# Nanobody design review: a Lachnospiraceae nucleotidyl transferase domain protein

The target is a polymerase nucleotidyl transferase domain-containing protein from Lachnospiraceae.

Target sequence: MNEIVLNDEIIEKVKKETTEMVKAVMGKDLVKVVLYGSCARGNYTQDSDIDIALITDCDRLEVKKYNSRIAEISMKLAMKYFSIVNFVCLPYAEFNQKKSWYSYFRNIDSEGEVLYG

Starting nanobody, numbered sequentially along the chain: ELQLVESGGGLVQAGGSLTVSCAASGRTLSNRHLAWSRQAPGKERELVAGIEWNGVIFYADTVKGRFTISRDNAKNTLYLQMNSLKPEDTAMYYCAALTRRRLRSEEGGIYWGQGTQVTVSG

The predicted pose of the binder on its target:
Amino acid sequence: MNEIVLNDEIIEKVKKETTEMVKAVMGKDLVKVVLYGSCARGNYTQDSDIDIALITDCDRLEVKKYNSRIAEISMKLAMKYFSIVNFVCLPYAEFNQKKSWYSYFRNIDSEGEVLYG
Amino acid sequence: ELQLVESGGGLVQAGGSLTVSCAASGRTLSNRHLAWSRQAPGKERELVAGIEWNGVIFYADTVKGRFTISRDNAKNTLYLQMNSLKPEDTAMYYCAALTRRRLRSEEGGIYWGQGTQVTVSG
């Protein structure tokens, strides 16, 4: 019970449930949900976190209104699947503007798996 | 090794108040995600309240306005103050600590306590 064992089945369940929960919370402010990082590349280990980008149609100040709900989602998934899920919220305009030259955004765009949007 | 021990549970009348505590030893609670969950007989464990490592707090809708989560880093202790208790709050209450991966060279994971029983009568 105290050990995290990440596998493909857990990743698929987290992808589905995360998408359902964040859509319910963010509504029209949510543009896209993207799995990225080692889980998207397929080279994760049992110690890997699950990295998810939430592309939003609101600015960085406005998105803070969702902080508590996103924290709750992350904690629910961690308790259910024993997996650490990291969320990052990225404004759609900023993401599209910078993804051609900012390596972090480019990696999300090029390697990521779109779950919604 | 992080160890978590809950205390402060007991029998209380409906409308009453109770504070449960979660004392950590072996490792600090600082820079961790912290939570209280509860499980009533015959039901699934449910998340009650949490504090993220960065200080963001959330509460389940069923307890919002009645419960307050807090921590005291100097005492290495997590608290849940429960007010306006209802019979539906009767459950075993568990604290949990989640380590952000690679933050302090600790193995990633979720640490649970053994729980403390809260029983609300009337």

Every structure and binding effect described here is computed rather than measured.

## CDR1, CDR2 and CDR3 around target Met75

Step 1 checks the binder substitutions p.His33Ile, p.Ala35Val and p.Phe58Ile in silico, and they look like a large downgrade. In the starting binder, His33 and Ala35 of CDR1 rest against target Met75, while Phe58 of CDR2 lies across target Ser68, Ala71, Glu72 and Met75. The variant cannot be placed reliably, so its contacts are unknown. Branched side chains may fit this helix face poorly, but no single substitution can be blamed.

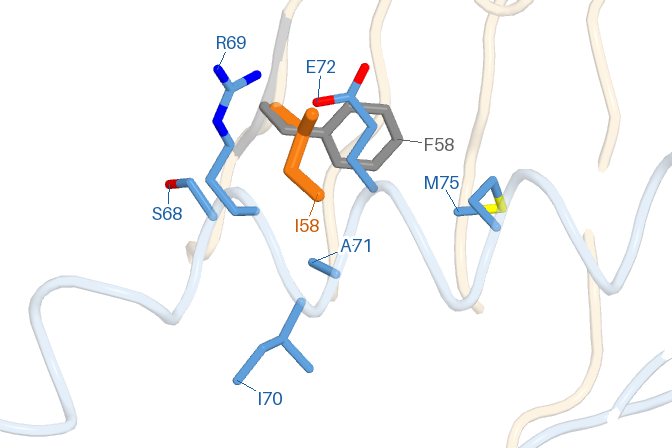
Binder p.Phe58Ile laid onto the earlier pose near target Ser68, Ala71, Glu72 and Met75, with the old side chain gray, the new one orange and target residues blue. In every panel, a dashed line is a polar contact in that particular model; some don't hold up in repeat predictions, and the text doesn't count them.

In step 2, the variant with p.Phe58Ile, p.Ile110Leu and p.Tyr111Gly is predicted to bind far less tightly than the starting design. In the binder's CDR3, Ile110 originally touches target Ala78 and Phe82, while Tyr111 has no lasting partner. Again no dependable pose emerges. Both variants so far remove the Phe58 ring, which suggests that isoleucine cannot replace its broad, flat surface.

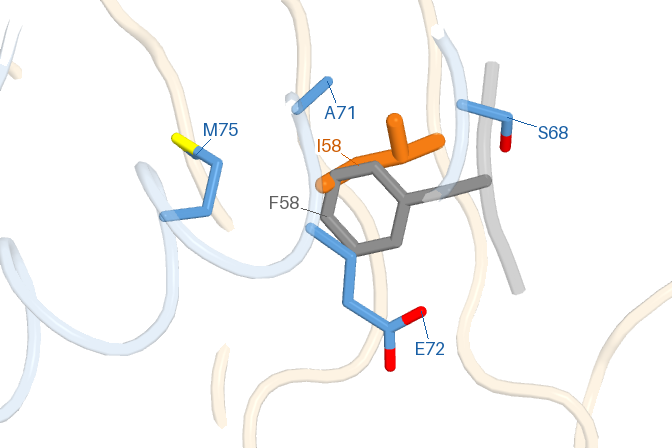
Binder p.Phe58Ile with target Ser68, Ala71, Glu72 and Met75.

With p.His33Tyr and p.Tyr111Leu in place for step 3, modelled binding is weaker than for the starting design. Binder Tyr33 keeps histidine's contact with target Met75, reaches target Ala78 and hydrogen-bonds to target Ser74, while position 111 stays unengaged. However, the binder shifts, and its Leu98 loses target Met75. The larger ring may gain local contacts at the expense of the overall fit.

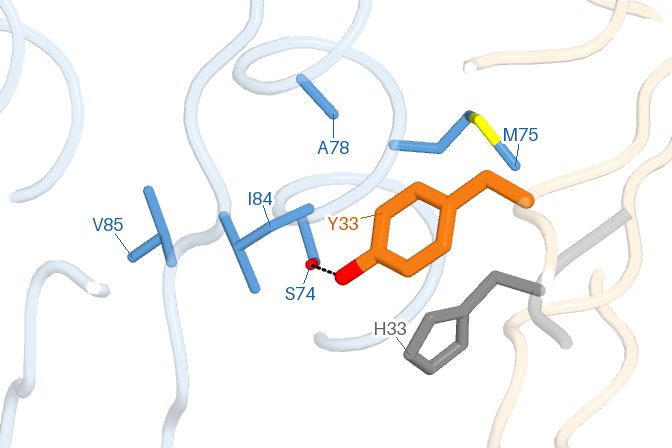
Binder p.His33Tyr with target Ser74, Met75 and Ala78.

My read on step 4, p.Phe58His, p.Leu98Arg and p.Tyr111His, is a large loss in predicted affinity. Binder Leu98 normally sits against target Met75, Ala78 and Ile84, a nonpolar patch where burying arginine's charge should be costly. Histidine also makes binder position 58 smaller and more polar. Either could matter, but there is no trustworthy pose to examine.

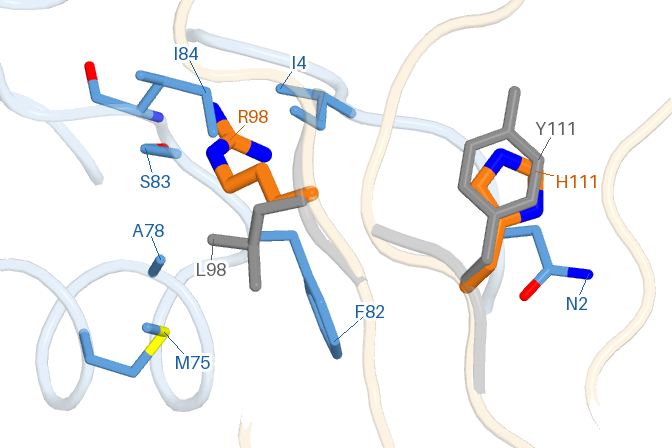
Binder p.Leu98Arg and p.Tyr111His laid onto the earlier pose, with target Asn2, Met75, Ala78 and Ile84.

Checked computationally, step 5's p.Val56Ile, p.Leu98Ile and p.Gly108Asn look like an upgrade. Binder Ile56 retains valine's contact with target Asn67. Binder Ile98 stays on target Met75 and Ala78 but trades Ile84 for Met79, and the new Asn108 brushes target Met1, Asn2 and Asp47. A better hydrophobic fit along the helix is plausible, though the effects are not separated. All three substitutions carry forward in the best design so far.

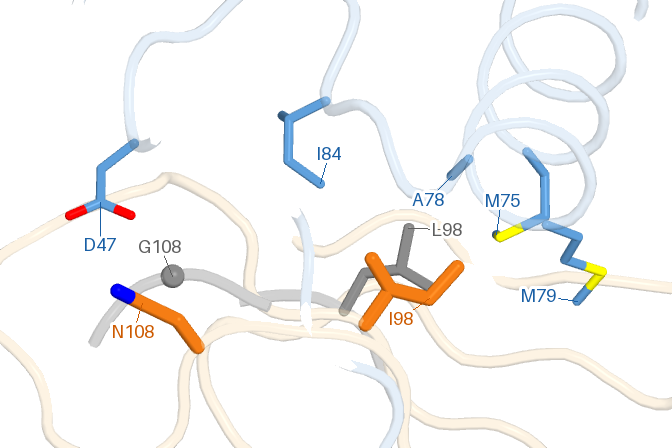
Binder p.Leu98Ile and p.Gly108Asn with target Asp47, Met75, Ala78, Met79 and Ile84.

## The target's Asp47 loop and Met75–Met79 patch

Taken as a whole, step 6's p.His33Asn, p.Trp53Arg and p.Arg102Gly variant is expected to bind about as tightly as the best design so far. Binder Asn33 still touches target Met75, and position 53 makes no stable contact either way. Glycine removes binder Arg102's contact with target Asp47 and its hydrogen bond to the target Phe82 backbone, and binder Ile98 loses target Met79. In possible compensation, binder Arg100 forms a salt bridge with target Asp49, and binder Arg101 meets target Asp47. The substitutions are not kept.

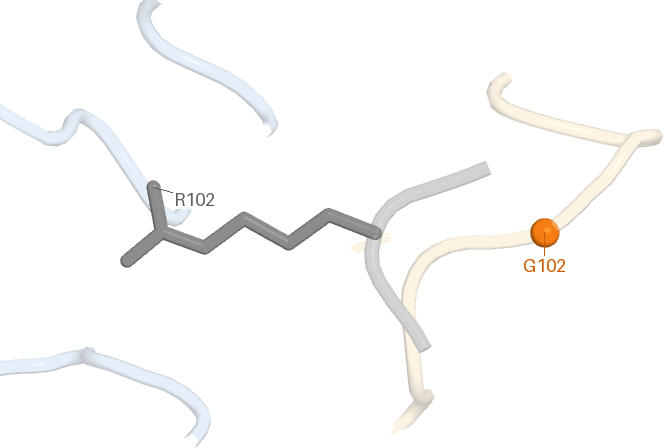
Binder p.Arg102Gly, with the old binder laid onto the new pose and no target residue near enough to draw.

With p.Ala35Phe and p.Ala96Trp in step 7, predicted binding is much weaker than for the best design so far. Binder Ala35 touches target Met75, and binder Ala96 just reaches target Met79. The variant has no reliable pose. Since even methyl groups reach the target here, two aromatic rings probably overfill the space.

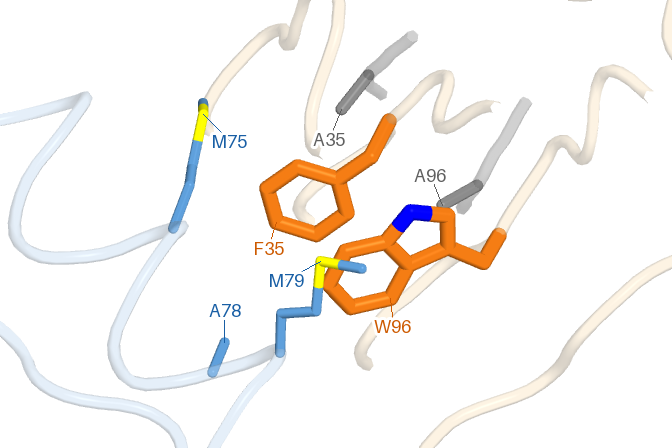
Binder p.Ala96Trp and p.Ala35Phe with target Met75, Ala78 and Met79.

Step 8 checks p.Arg102Gly and p.Asn108Asp in silico, and the pair looks like a major downgrade. Binder Arg102's hydrogen bond to target Phe82 disappears, and Gly102 and Asp108 only graze target Asp47. The same glycine is tolerated in step 6, where neighbouring arginines gain contacts, but no such gain appears here. Removing a positive charge while adding a negative one beside an acidic loop is a likely cause.

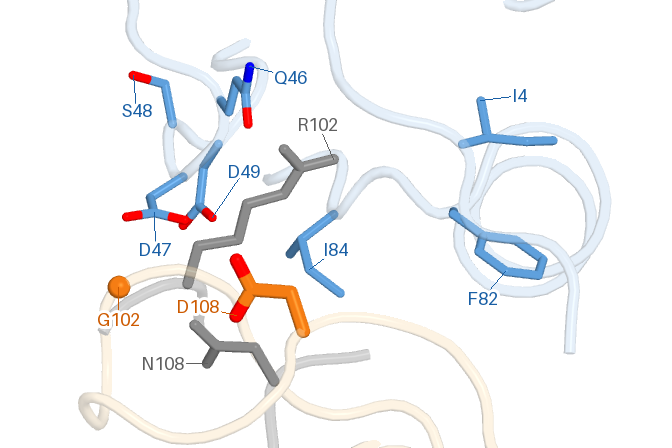
Binder p.Arg102Gly and p.Asn108Asp with target Gln46, Asp47, Asp49 and Phe82.

## CDR2 along the target helix

My read on step 9, p.Phe58Trp with p.Ile110Leu, is a steep fall in computed affinity. Binder Trp58 covers the same target residues as phenylalanine. Binder Leu110 keeps target Met79 and Phe82 but loses a backbone hydrogen bond with target Asn2. Elsewhere, binder Leu47 and Ile56 gain target Lys76 and Ser68, respectively. Against that, binder Ile57 loses its hydrogen bond to target Ser68, and binder Ile98 and Arg102 lose their packing against target Met79 and Asp47. The bulkier ring may unsettle the wider interface.

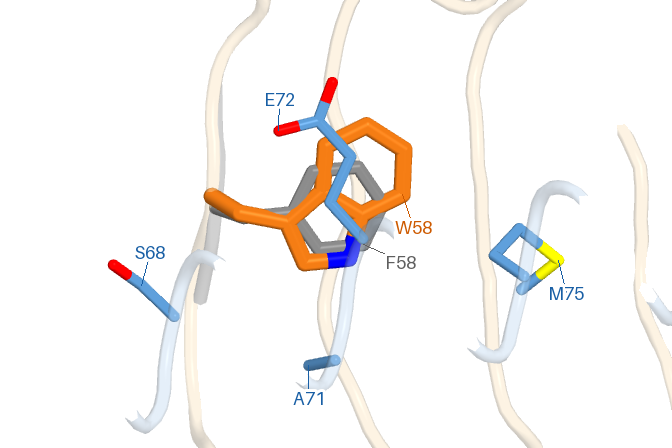
Binder p.Phe58Trp with target Ser68, Ala71, Glu72 and Met75.

In step 10, the p.Ile56Lys, p.Ile57Leu and p.Tyr111Trp variant is predicted to bind far less tightly than the best design so far. The binder moves: position 56 leaves target Asn67 and only skims target Phe87, position 57 loses its backbone hydrogen bond to target Ser68, and position 111 leaves target Met1. Binder Ile98 and Trp112 also lose target Met75 and Met79. New contacts from binder His33, Tyr59 and Arg100 to target Ile84, Ser68 and Asp49, respectively, apparently cannot make up for this.

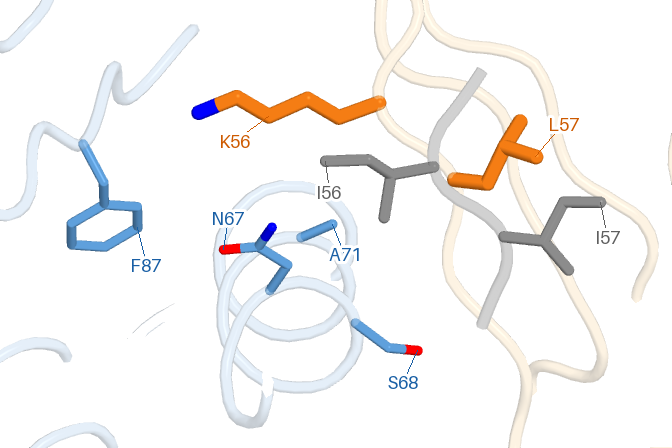
Binder p.Ile56Lys and p.Ile57Leu with target Asn67, Ser68, Ala71 and Phe87.

With just p.Ile57Leu and p.Tyr111Trp in step 11, modelled binding is weaker than for the best design so far. The hydrogen bond to target Ser68 and the contact with target Met1 both survive, so the contacts do not explain the loss. The comparison with step 10 does isolate binder Lys56, which appears responsible for the shifted pose and the extra damage there.

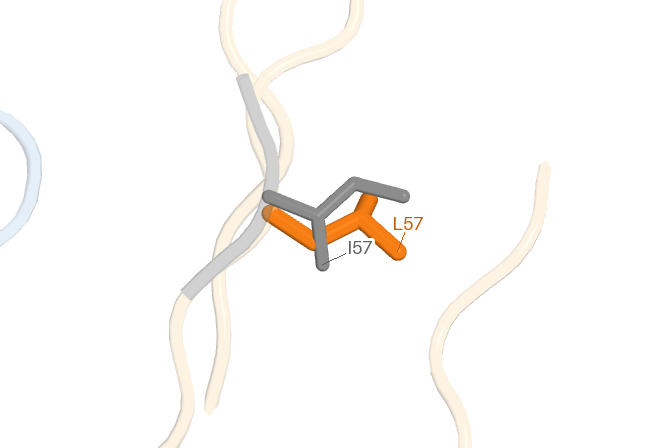
Binder p.Ile57Leu, with no target residue close enough to show.

## CDR3 at the target's loops

Checked in silico, step 12's p.Thr99Leu and p.Arg102Ala look like a wash. Binder position 99 loses its faint touch on target Ile84, position 102 releases target Asp47 and Phe82, and Ile98 comes off target Met75 and Met79. Meanwhile, binder Arg100 hydrogen-bonds to the target Asp47 backbone, forms a salt bridge with target Asp49 and rests on target Ile84. As in step 6, one arginine seems to cover for another. Neither substitution is retained.

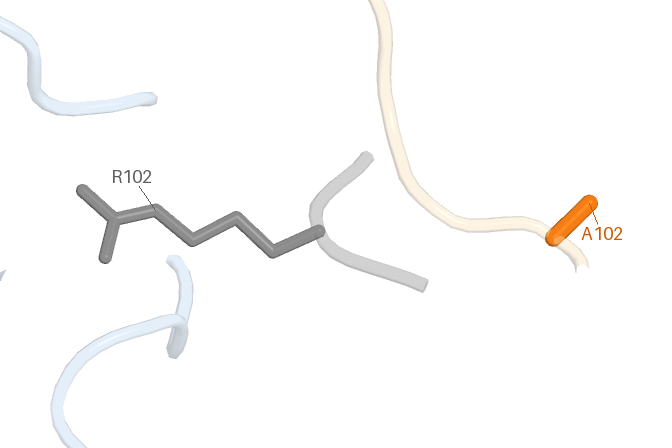
Binder p.Arg102Ala, with the old binder laid onto the new pose and no target residue within drawing range.

Taken together, p.Gly109Ser and p.Ile110Leu in step 13 are expected to tighten binding over the best design so far. Binder Gly109 only brushes target Asn2 and Ile4, whereas serine hydrogen-bonds to target Glu3 through both backbone and side chain. Binder Leu110 keeps target Met79 and Phe82 while its backbone bond moves from target Asn2 to Glu3, which binder Asn108 now also touches. Leu110 appears in the much weaker variants of steps 2 and 9, so those losses more likely reflect its companions, including the changes at Phe58. Both substitutions carry forward.

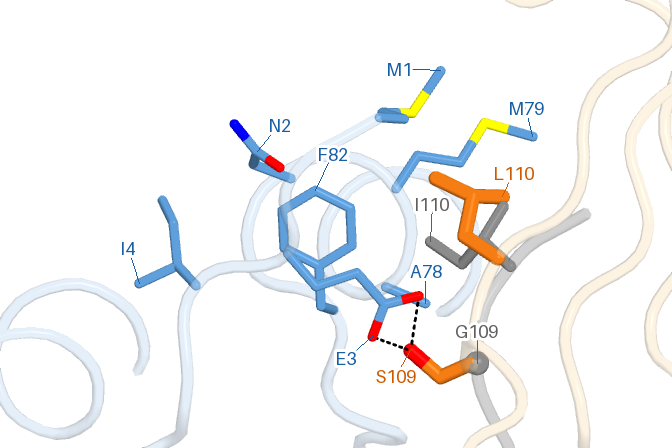
Binder p.Ile110Leu and p.Gly109Ser with target Asn2, Glu3, Met79 and Phe82.

With p.Arg32Tyr and p.Ser109Thr in place for step 14, predicted binding is stronger than for the best design so far. Binder Thr109 preserves serine's bonds to target Glu3, adds a hydrogen bond to the target Phe82 backbone and nestles against that residue. Threonine keeps the hydroxyl and adds a methyl group, which seems to suit this partly polar site. Binder position 32 has no persistent contact before or after, though an indirect contribution is possible. Both are kept.

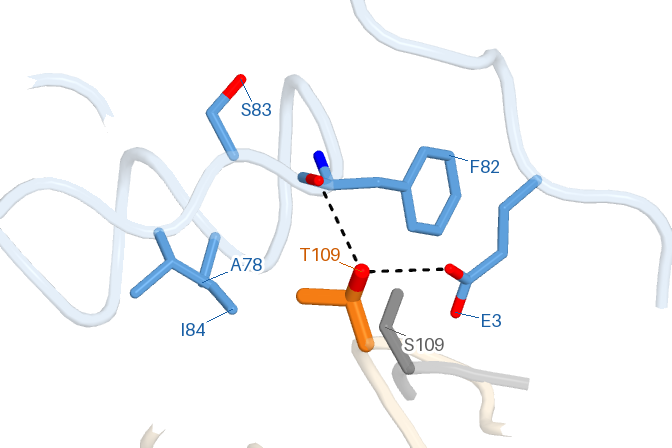
Binder p.Ser109Thr with target Glu3, Ala78, Phe82, Ser83 and Ile84.

My read on step 15, p.Ile56Thr, p.Arg100Thr and p.Thr109Ile, is a loss in predicted affinity. Binder Thr56 still meets target Asn67, and binder Thr100 grazes target Ile84 as arginine does. Binder Ile109 lies against target Phe82, Ser83 and Ile84 but makes none of threonine's hydrogen bonds, and binder Arg102 loses its own bond to target Phe82. The missing hydroxyl is the likeliest explanation, although it is not tested alone.

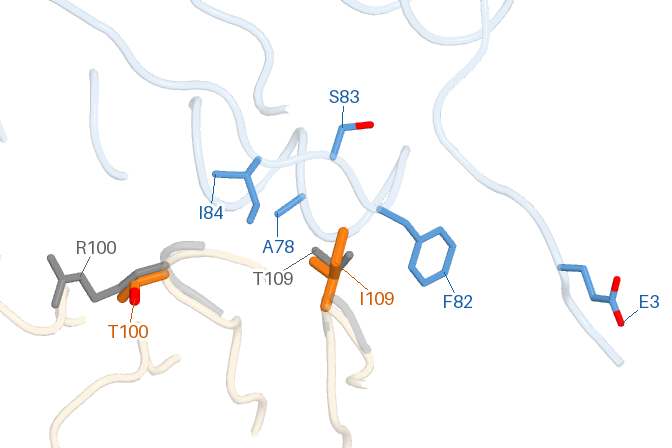
Binder p.Thr109Ile and p.Arg100Thr with target Glu3, Phe82, Ser83 and Ile84.

## The helix face from target Ser68 to Met79

Step 16 checks p.Phe58His and p.Ala96Thr computationally, and they look like a large downgrade. Beforehand, binder Phe58 spans target Ser68, Ala71, Glu72 and Met75, and binder Ala96 lightly touches target Met79. The variant finds no convincing placement. As in step 4, histidine may be too small and polar, though crowding by threonine could contribute.

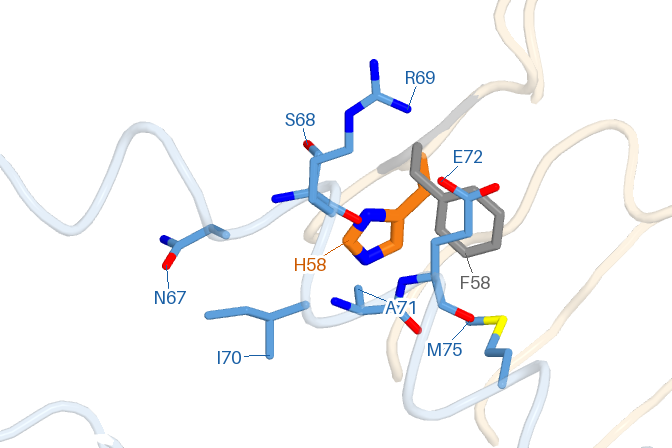
Binder p.Phe58His laid onto the earlier pose, with target Ser68, Ala71, Glu72 and Met75.

## The whole interface

The best design overall comes from step 14. It differs from the start by p.Arg32Tyr, p.Val56Ile, p.Leu98Ile, p.Gly108Asn, p.Gly109Thr and p.Ile110Leu, and is predicted to bind far better, with a confidently modelled interface.

Final sequence: ELQLVESGGGLVQAGGSLTVSCAASGRTLSNYHLAWSRQAPGKERELVAGIEWNGIIFYADTVKGRFTISRDNAKNTLYLQMNSLKPEDTAMYYCAAITRRRLRSEENTLYWGQGTQVTVSG

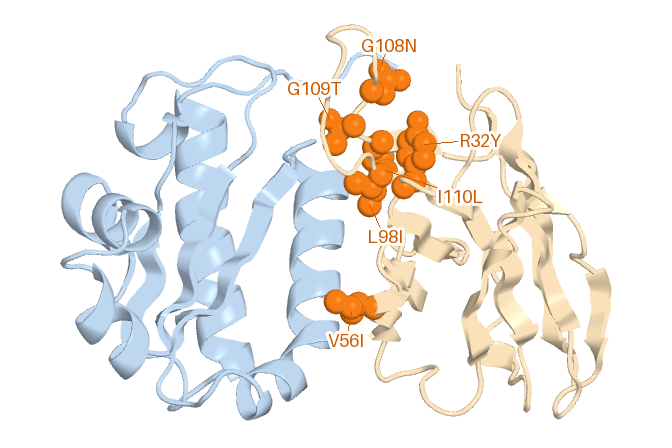
The whole final complex, with the target pale blue, the binder pale orange and side chains that differ from the start as orange spheres.

Along the target helix, the predictions favor a closely fitted nonpolar surface: binder Phe58 over target Ser68 to Met75, Ile98 on target Met75, Ala78 and Met79, and binder Leu47, Leu110 and Trp112 around target Met79. Isoleucine suits binder positions 56 and 57, and the untested binder Asp61 pairs with target Arg69. At the loops, they favor a small hydroxyl side chain at binder 109, with threonine linking target Glu3 and Phe82, and a CDR3 arginine facing target Asp47 or Asp49.

The predictions argue against replacing binder Phe58, since every variant that does so fares far worse. They also caution against bulk at binder 33, 35 and 96, positive charge at 56 or 98, negative charge at 108 and losing the hydroxyl at 109. Most of these warnings rest on combined substitutions, so the share of each remains an inference.